The target is a DUF38 domain-containing protein from Caenorhabditis brenneri.

Target sequence: MSPFLTKFEYALRSLKHQIAVQTLMIRPEHPDHVLAILPYLRPGYLEDILIDDGRVKADWKSDENVRKVEQIMQLDQWKQAEELYLQESLDMFPDEVFVQFKKYWILALSLSENQLTRIGFMFAESPIFEHCEFVVEGHDNYHLISSIGVPGPPAGIYRRVRHLMIPNTDKLLIFKVSGGEIKIDKQTRDIQ

Starting minibinder sequence: MSFLDELLKELEELADKPNEAFFKDPDNPFLFVYIKTDPDDKENKKQFKKYPKTFRKLMKKSK

Modelled complex:
Amino acid sequence: MSPFLTKFEYALRSLKHQIAVQTLMIRPEHPDHVLAILPYLRPGYLEDILIDDGRVKADWKSDENVRKVEQIMQLDQWKQAEELYLQESLDMFPDEVFVQFKKYWILALSLSENQLTRIGFMFAESPIFEHCEFVVEGHDNYHLISSIGVPGPPAGIYRRVRHLMIPNTDKLLIFKVSGGEIKIDKQTRDIQ
Amino acid sequence: MSFLDELLKELEELADKPNEAFFKDPDNPFLFVYIKTDPDDKENKKQFKKYPKTFRKLMKKSK
Repeated sequence: MSPFLTKFEYALRSLKHQIAVQTLMIRPEHPDHVLAILPYLRPGYLEDILIDDGRVKADWKSDENVRKVEQIMQLDQWKQAEELYLQESLDMFPDEVFVQFKKYWILALSLSENQLTRIGFMFAESPIFEHCEFVVEGHDNYHLISSIGVPGPPAGIYRRVRHLMIPNTDKLLIFKVSGGEIKIDKQTRDIQ
Repeated sequence: MSFLDELLKELEELADKPNEAFFKDPDNPFLFVYIKTDPDDKENKKQFKKYPKTFRKLMKKSK
């Protein structure tokens, strides 16, 4: 772990009181970088977490690091946050992260239809999901929602719209695409 | 004052009153931590909604 983060962790542990952080943004190179900070923040205050790509590719998918990401996801500080921002860091987390927050903002260099479909089903399973925005750079992304749900009417700038009904509920997910932007909202089903 | 002493001072200030701080590794400026500690400030909540866009632009320039 970097000497900077070791000193940061020591400083946080040395405070008389855990600080009430509203917003945490970090660019972790390793899951330990998140674990050096997040557990030492006062629980219940964190609203927004932004995870950016650290540019140095630790093997986040190794058995050890998968366990550390699972540790992060079990922290009260993590689970009590409202929104997760993933900036080029989507692949750092298992699909289960998509049942943990009300809102998501995700910047991705690329996104496959299979990936989006898996994430969409996690959102459908989540009792708390409200909204997600994907920004996928440099791509026309209309094809990404071509097989999910059923077609819906166009909505302003969103030329492709899909409705995914959530079984045994009166809810649906609305997927909308305009250029490199994909929006997903959970709404109560209209009678029609 | 040592780097650790300065870091402790800044973190204590964040704990005592509404503030924000941006901490960069002096040896690796790509490694940073940003902390904001103003849960009751309505104006800060407006500024927060702008952060993902501004942050994305900063990260693109630094790449």

All structures and binding effects described here are computed predictions, not laboratory measurements.

The first mutant, K45V in the binder's second helix, is predicted to bind much more tightly than the starting design. Lys45 only grazes the target's Gln22 and Glu47, whereas Val45 rests against its Tyr85. The binder's Lys42 also gains salt bridges to the target's Glu47 and Asp48. A compact nonpolar side chain probably suits this spot, leaving the acids to a nearby lysine. This mutant becomes the parent, the design on which further mutations are made.

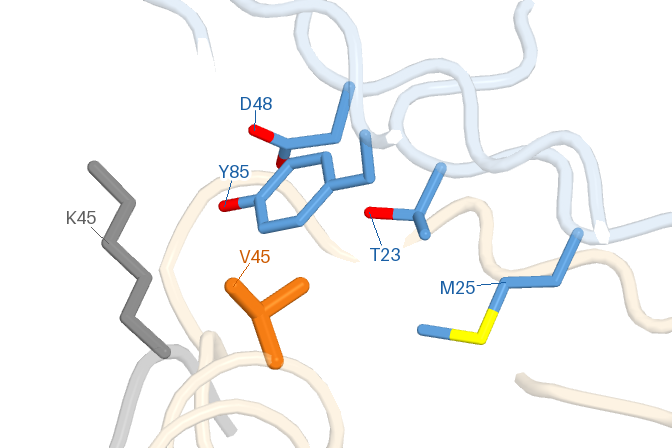
K45V near target Thr23, Met25, Asp48 and Tyr85 (blue), with the old side chain gray, the new one orange and the old binder overlaid on the new pose. Dashes in these pictures mark polar contacts in a single prediction; some don't hold up in repeat predictions, and the text doesn't count them.

F32Y, in the binder's second strand, ranks better than the parent. Both rings contact the target's Ile26 and Arg27, and both backbones hydrogen-bond to that of Arg27. Tyrosine adds packing against the target's Met25 and Asp52, plus a hydrogen bond to Asp52. Its hydroxyl appears to give the acid a partner without sacrificing the ring's fit. The mutation is kept.

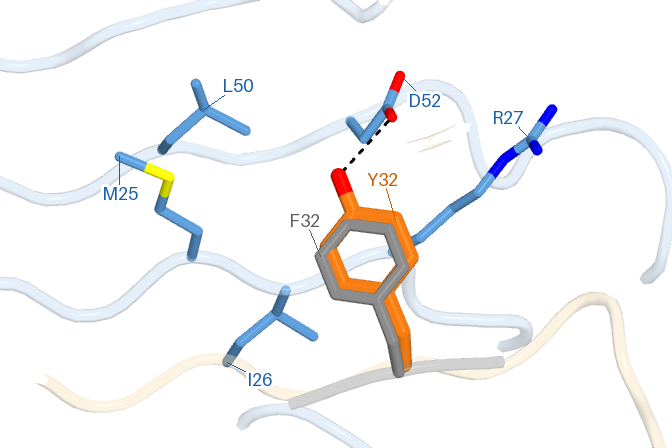
F32Y with target Met25, Ile26, Arg27, Leu50 and Asp52.

The loop mutation K53N leaves predicted binding essentially unchanged. Lys53 forms salt bridges with the target's Glu88 and Glu137, touches its Leu107 and makes a backbone hydrogen bond to its Gln87, while Asn53 merely brushes Gln87. Those salt bridges may be worth little overall, as is common where water competes for the charges. The parent keeps Lys53.

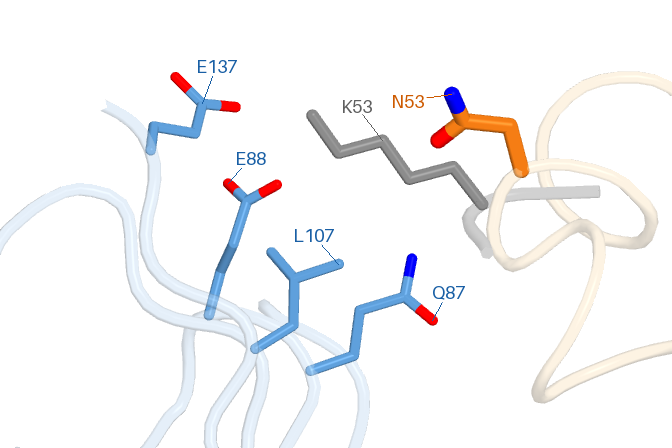
K53N with target Gln87, Glu88, Leu107 and Glu137.

With F23V, in the first strand, the binder is predicted to bind much more weakly. Valine still reaches the same target residues, Phe4 and Phe8, but probably covers these rings less fully than phenylalanine does. The hydrogen bond from binder Asn28 to target Glu29 also disappears. Keeping the same partners need not mean keeping the same fit, and Phe23 stays.

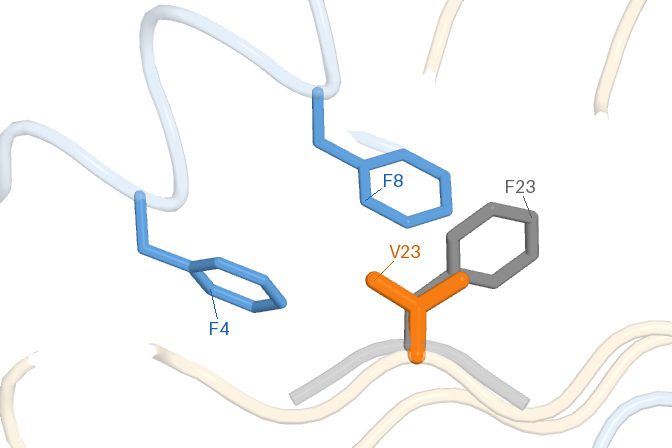
F23V beside target Phe4 and Phe8.

Y32E, back in the second strand, ranks worse. Glutamate preserves the backbone pairing with the target's Arg27 and adds a salt bridge to it, but gives up the contacts with target Met25, Ile26 and Asp52. The new charge pair seems a poor trade for the ring, and that aspartate may also repel an acid. Tyr32 is retained.

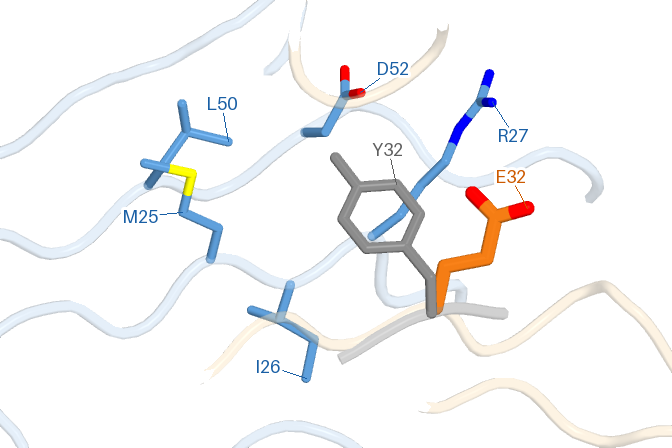
Y32E with target Met25, Ile26, Arg27, Leu50 and Asp52.

At the same position, Y32M ranks far worse than the parent and is dropped. Of tyrosine's target partners, methionine holds only Arg27. The binder also shifts, its Phe3 leaving the target's Phe4 and Lys7 and its Leu4 leaving the target's Tyr10. Hydrophobicity alone is apparently not enough at position 32, where a flat ring does better and a ring bearing a hydroxyl better still.

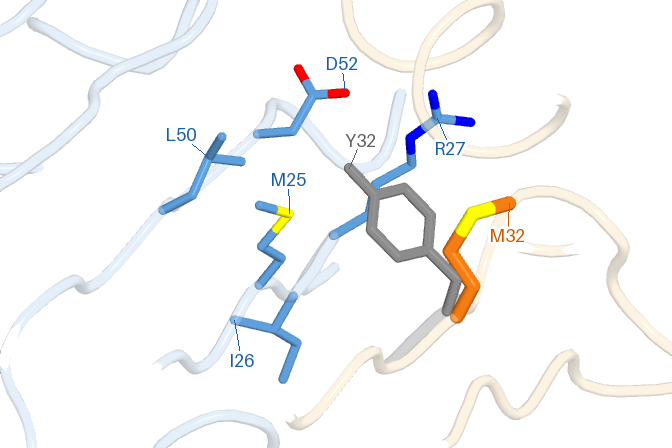
Y32M with target Met25, Ile26, Arg27, Leu50 and Asp52.

K24I, in the first strand, is predicted to weaken binding greatly. Lysine and isoleucine both make only glancing contact with the target's Phe4, so the contacts do not explain the loss. An effect on the binder's own fold is possible. The parent is unchanged.

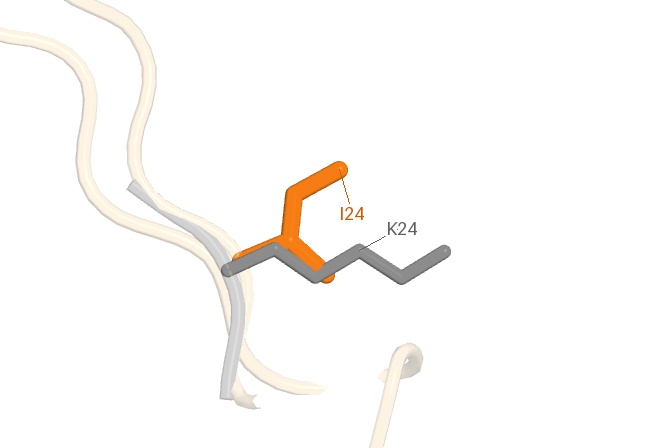
K24I, with no target residue near enough to draw.

The adjacent loop mutation D25F ranks worse. Asp25 touches only Phe4 on the target, while Phe25 lies against Phe4, Leu5 and Phe8. That looks like a good hydrophobic match, but the binder moves, and its first helix loses contacts with target Phe4, Lys7 and Tyr10. The local gain seems to come at the expense of the wider interface, and Asp25 stays.

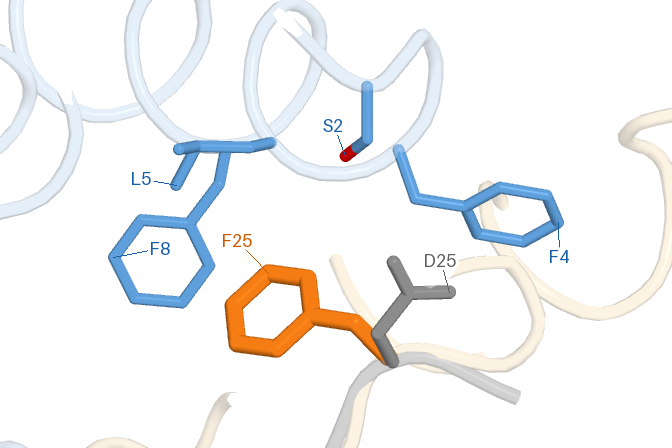
D25F with target Ser2, Phe4, Leu5 and Phe8.

P52F, in the loop between the second and third helices, gives much weaker predicted binding. Pro52 sits against the target's Trp105 and Leu107. Phe52 instead meets the target's Phe8 in a rearranged complex, where binder Phe3 and Leu4 lose contacts. Proline restricts the backbone, so replacing it may cost the loop a shape that helps position the binder. The mutation is discarded.

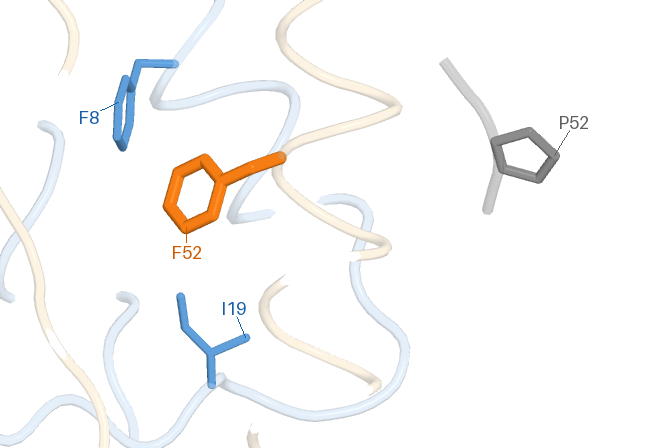
P52F with target Phe8 and Ile19, the old binder overlaid on the new pose.

The K36R mutant, altered in the second strand, is predicted to bind more tightly. Lys36 pairs through its backbone with the target's Gln22 and Thr23. Arginine keeps that pairing, adds packing and a hydrogen bond to Thr23, and forms salt bridges with target Glu47 and Asp48. Its broad guanidinium group likely helps it engage several partners at once. Nearby, binder Val45 trades the target's Tyr85 for Thr23 and Met25. K36R joins K45V and F32Y in the parent.

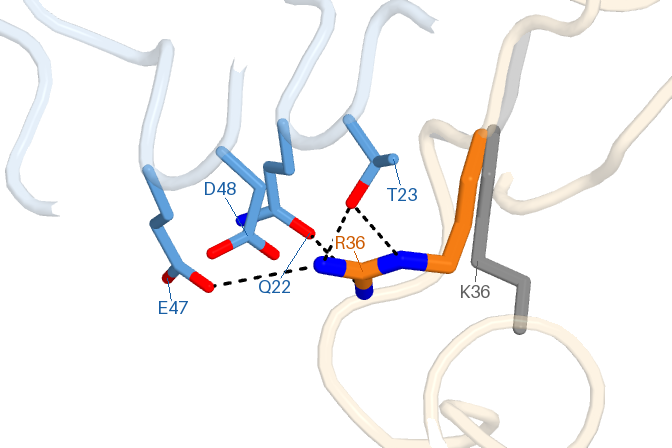
K36R with target Gln22, Thr23, Glu47 and Asp48.

P52Y ranks far worse than this new parent. The loop proline's contact with target Trp105 is lost, and tyrosine finds no lasting partner. The binder is displaced, pulling its Phe3 and Leu4 off the target's Lys7. As with phenylalanine, either added bulk or lost backbone rigidity could be responsible. Pro52 remains.

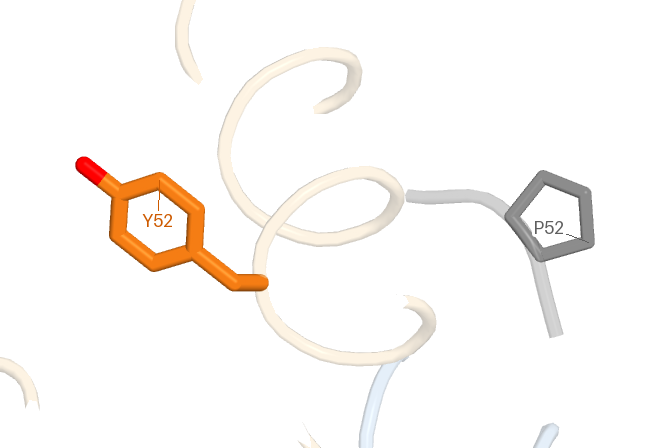
P52Y, with the old binder overlaid on the new pose and no target residue near enough to draw.

Weaker binding is predicted for A15E, in the first helix. Ala15 lies just within reach of the target's His17 and Ile19, whereas Glu15 makes no stable contact, and the binder settles differently, its Phe3 losing target Phe4 and Lys7. A longer, charged side chain may be hard to accommodate beside the nonpolar Ile19. The parent keeps alanine.

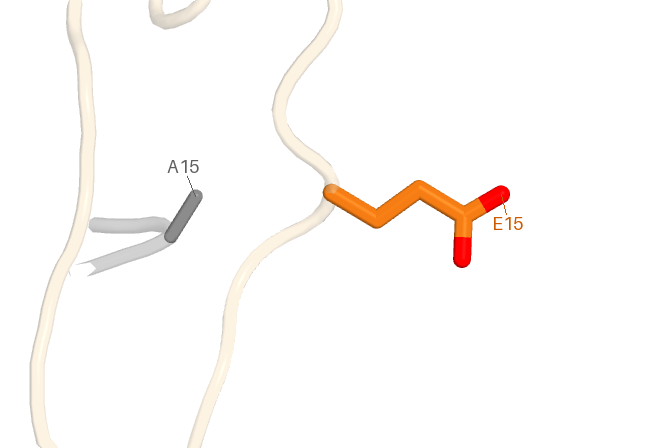
A15E, with the old binder superimposed on the new pose and no target residue within drawing range.

T37A, just past the second strand, ranks far worse and is not kept. Thr37 leans on the target's Val21, but with alanine the binder cannot be placed reliably, so there are no new contacts to interpret. Threonine's branched side chain may help secure the end of the strand, though this is tentative.

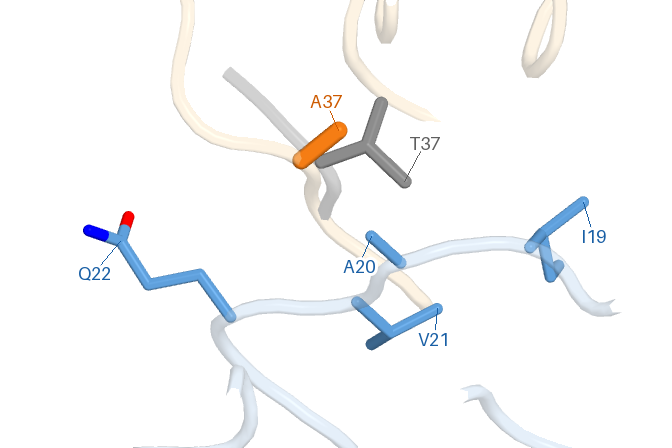
T37A with target Ile19, Ala20, Val21 and Gln22.

Within the second strand, Y34L yields a mutant predicted to bind more weakly. Leucine maintains the packing and backbone hydrogen bond with target Met25 but lacks tyrosine's contact with target Thr23. Binder Val45 also leaves Thr23, and binder Arg36 loses its salt bridge to target Glu47. Other contacts form, including binder Lys42 with target Asp48, but apparently do not make up for the ring. Tyr34 stays.

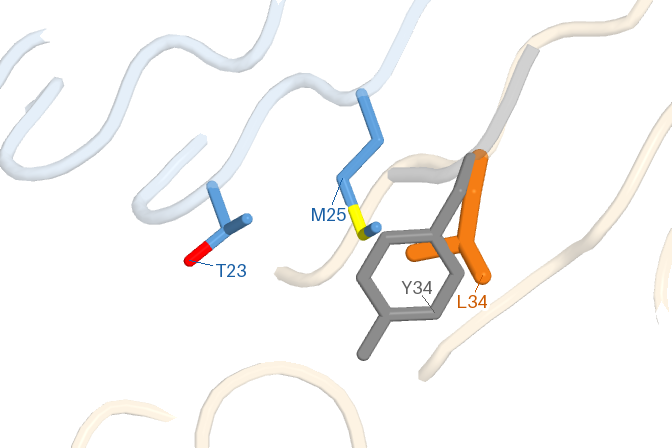
Y34L beside target Thr23 and Met25.

P52A ranks worse than the parent and is set aside. Alanine loses the loop's contact with target Trp105 without finding a steady replacement, and the binder again shifts, shedding contacts from its first helix. Since even a small residue does this, bulk cannot be the whole explanation at position 52. Proline's constrained shape probably matters, with large rings adding a further penalty.

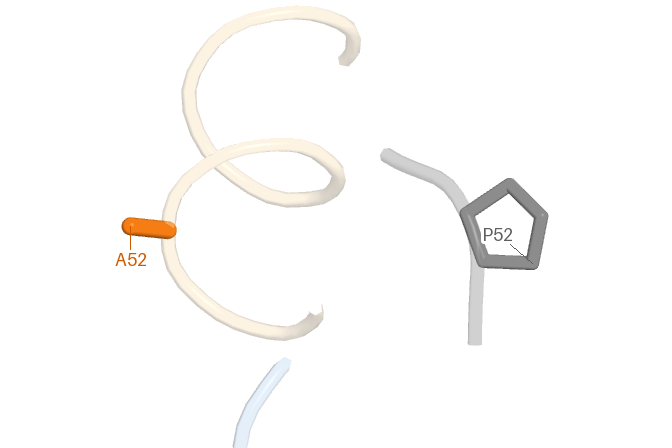
P52A, with the old binder overlaid on the new pose and no target residue close enough to show.

The best design overall carries K45V, F32Y and K36R. It ranks far better than the starting design, and its interface is predicted with confidence.

Final sequence: MSFLDELLKELEELADKPNEAFFKDPDNPFLYVYIRTDPDDKENVKQFKKYPKTFRKLMKKSK

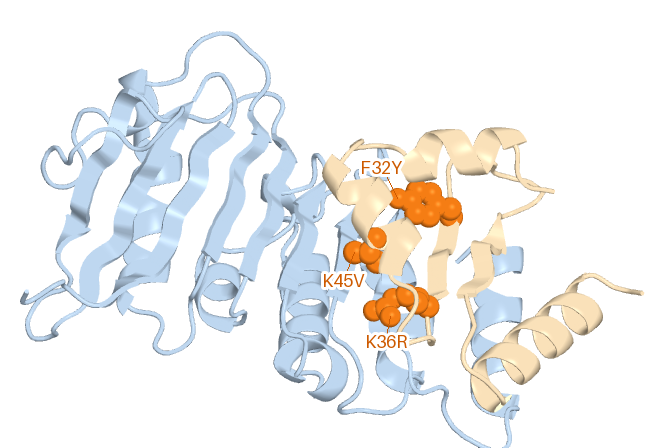
The final complex, with the target pale blue, the binder pale orange and the side chains from K45V, F32Y and K36R as orange spheres.

The predictions favor a binder whose second strand pairs, backbone to backbone, with the target's strand from Gln22 to Arg27. Along it, they prefer side chains that add to that pairing: tyrosine at binder position 32 to pack and hydrogen-bond with target Asp52, tyrosine over leucine at 34 to span target Thr23 and Met25, and arginine at 36 to reach target Glu47 and Asp48. Beyond the strand, threonine is preferred to alanine at 37, and compact, nonpolar valine to lysine at 45.

The target's hydrophobic surface around Phe4, Phe8 and Ala11 is covered in the models by the binder's Phe3, first-helix leucines and Phe23, where a ring does much better than valine. Beside target Trp105, binder Pro52 outranks every replacement tried.

The predictions argue against removing the rings at binder positions 23, 32 and 34, and against glutamate at 15, isoleucine at 24 or phenylalanine at 25. Salt bridges alone are an unreliable guide, since those of binder Lys53 appear dispensable. The favored mutations add contacts while leaving the binder seated as it was.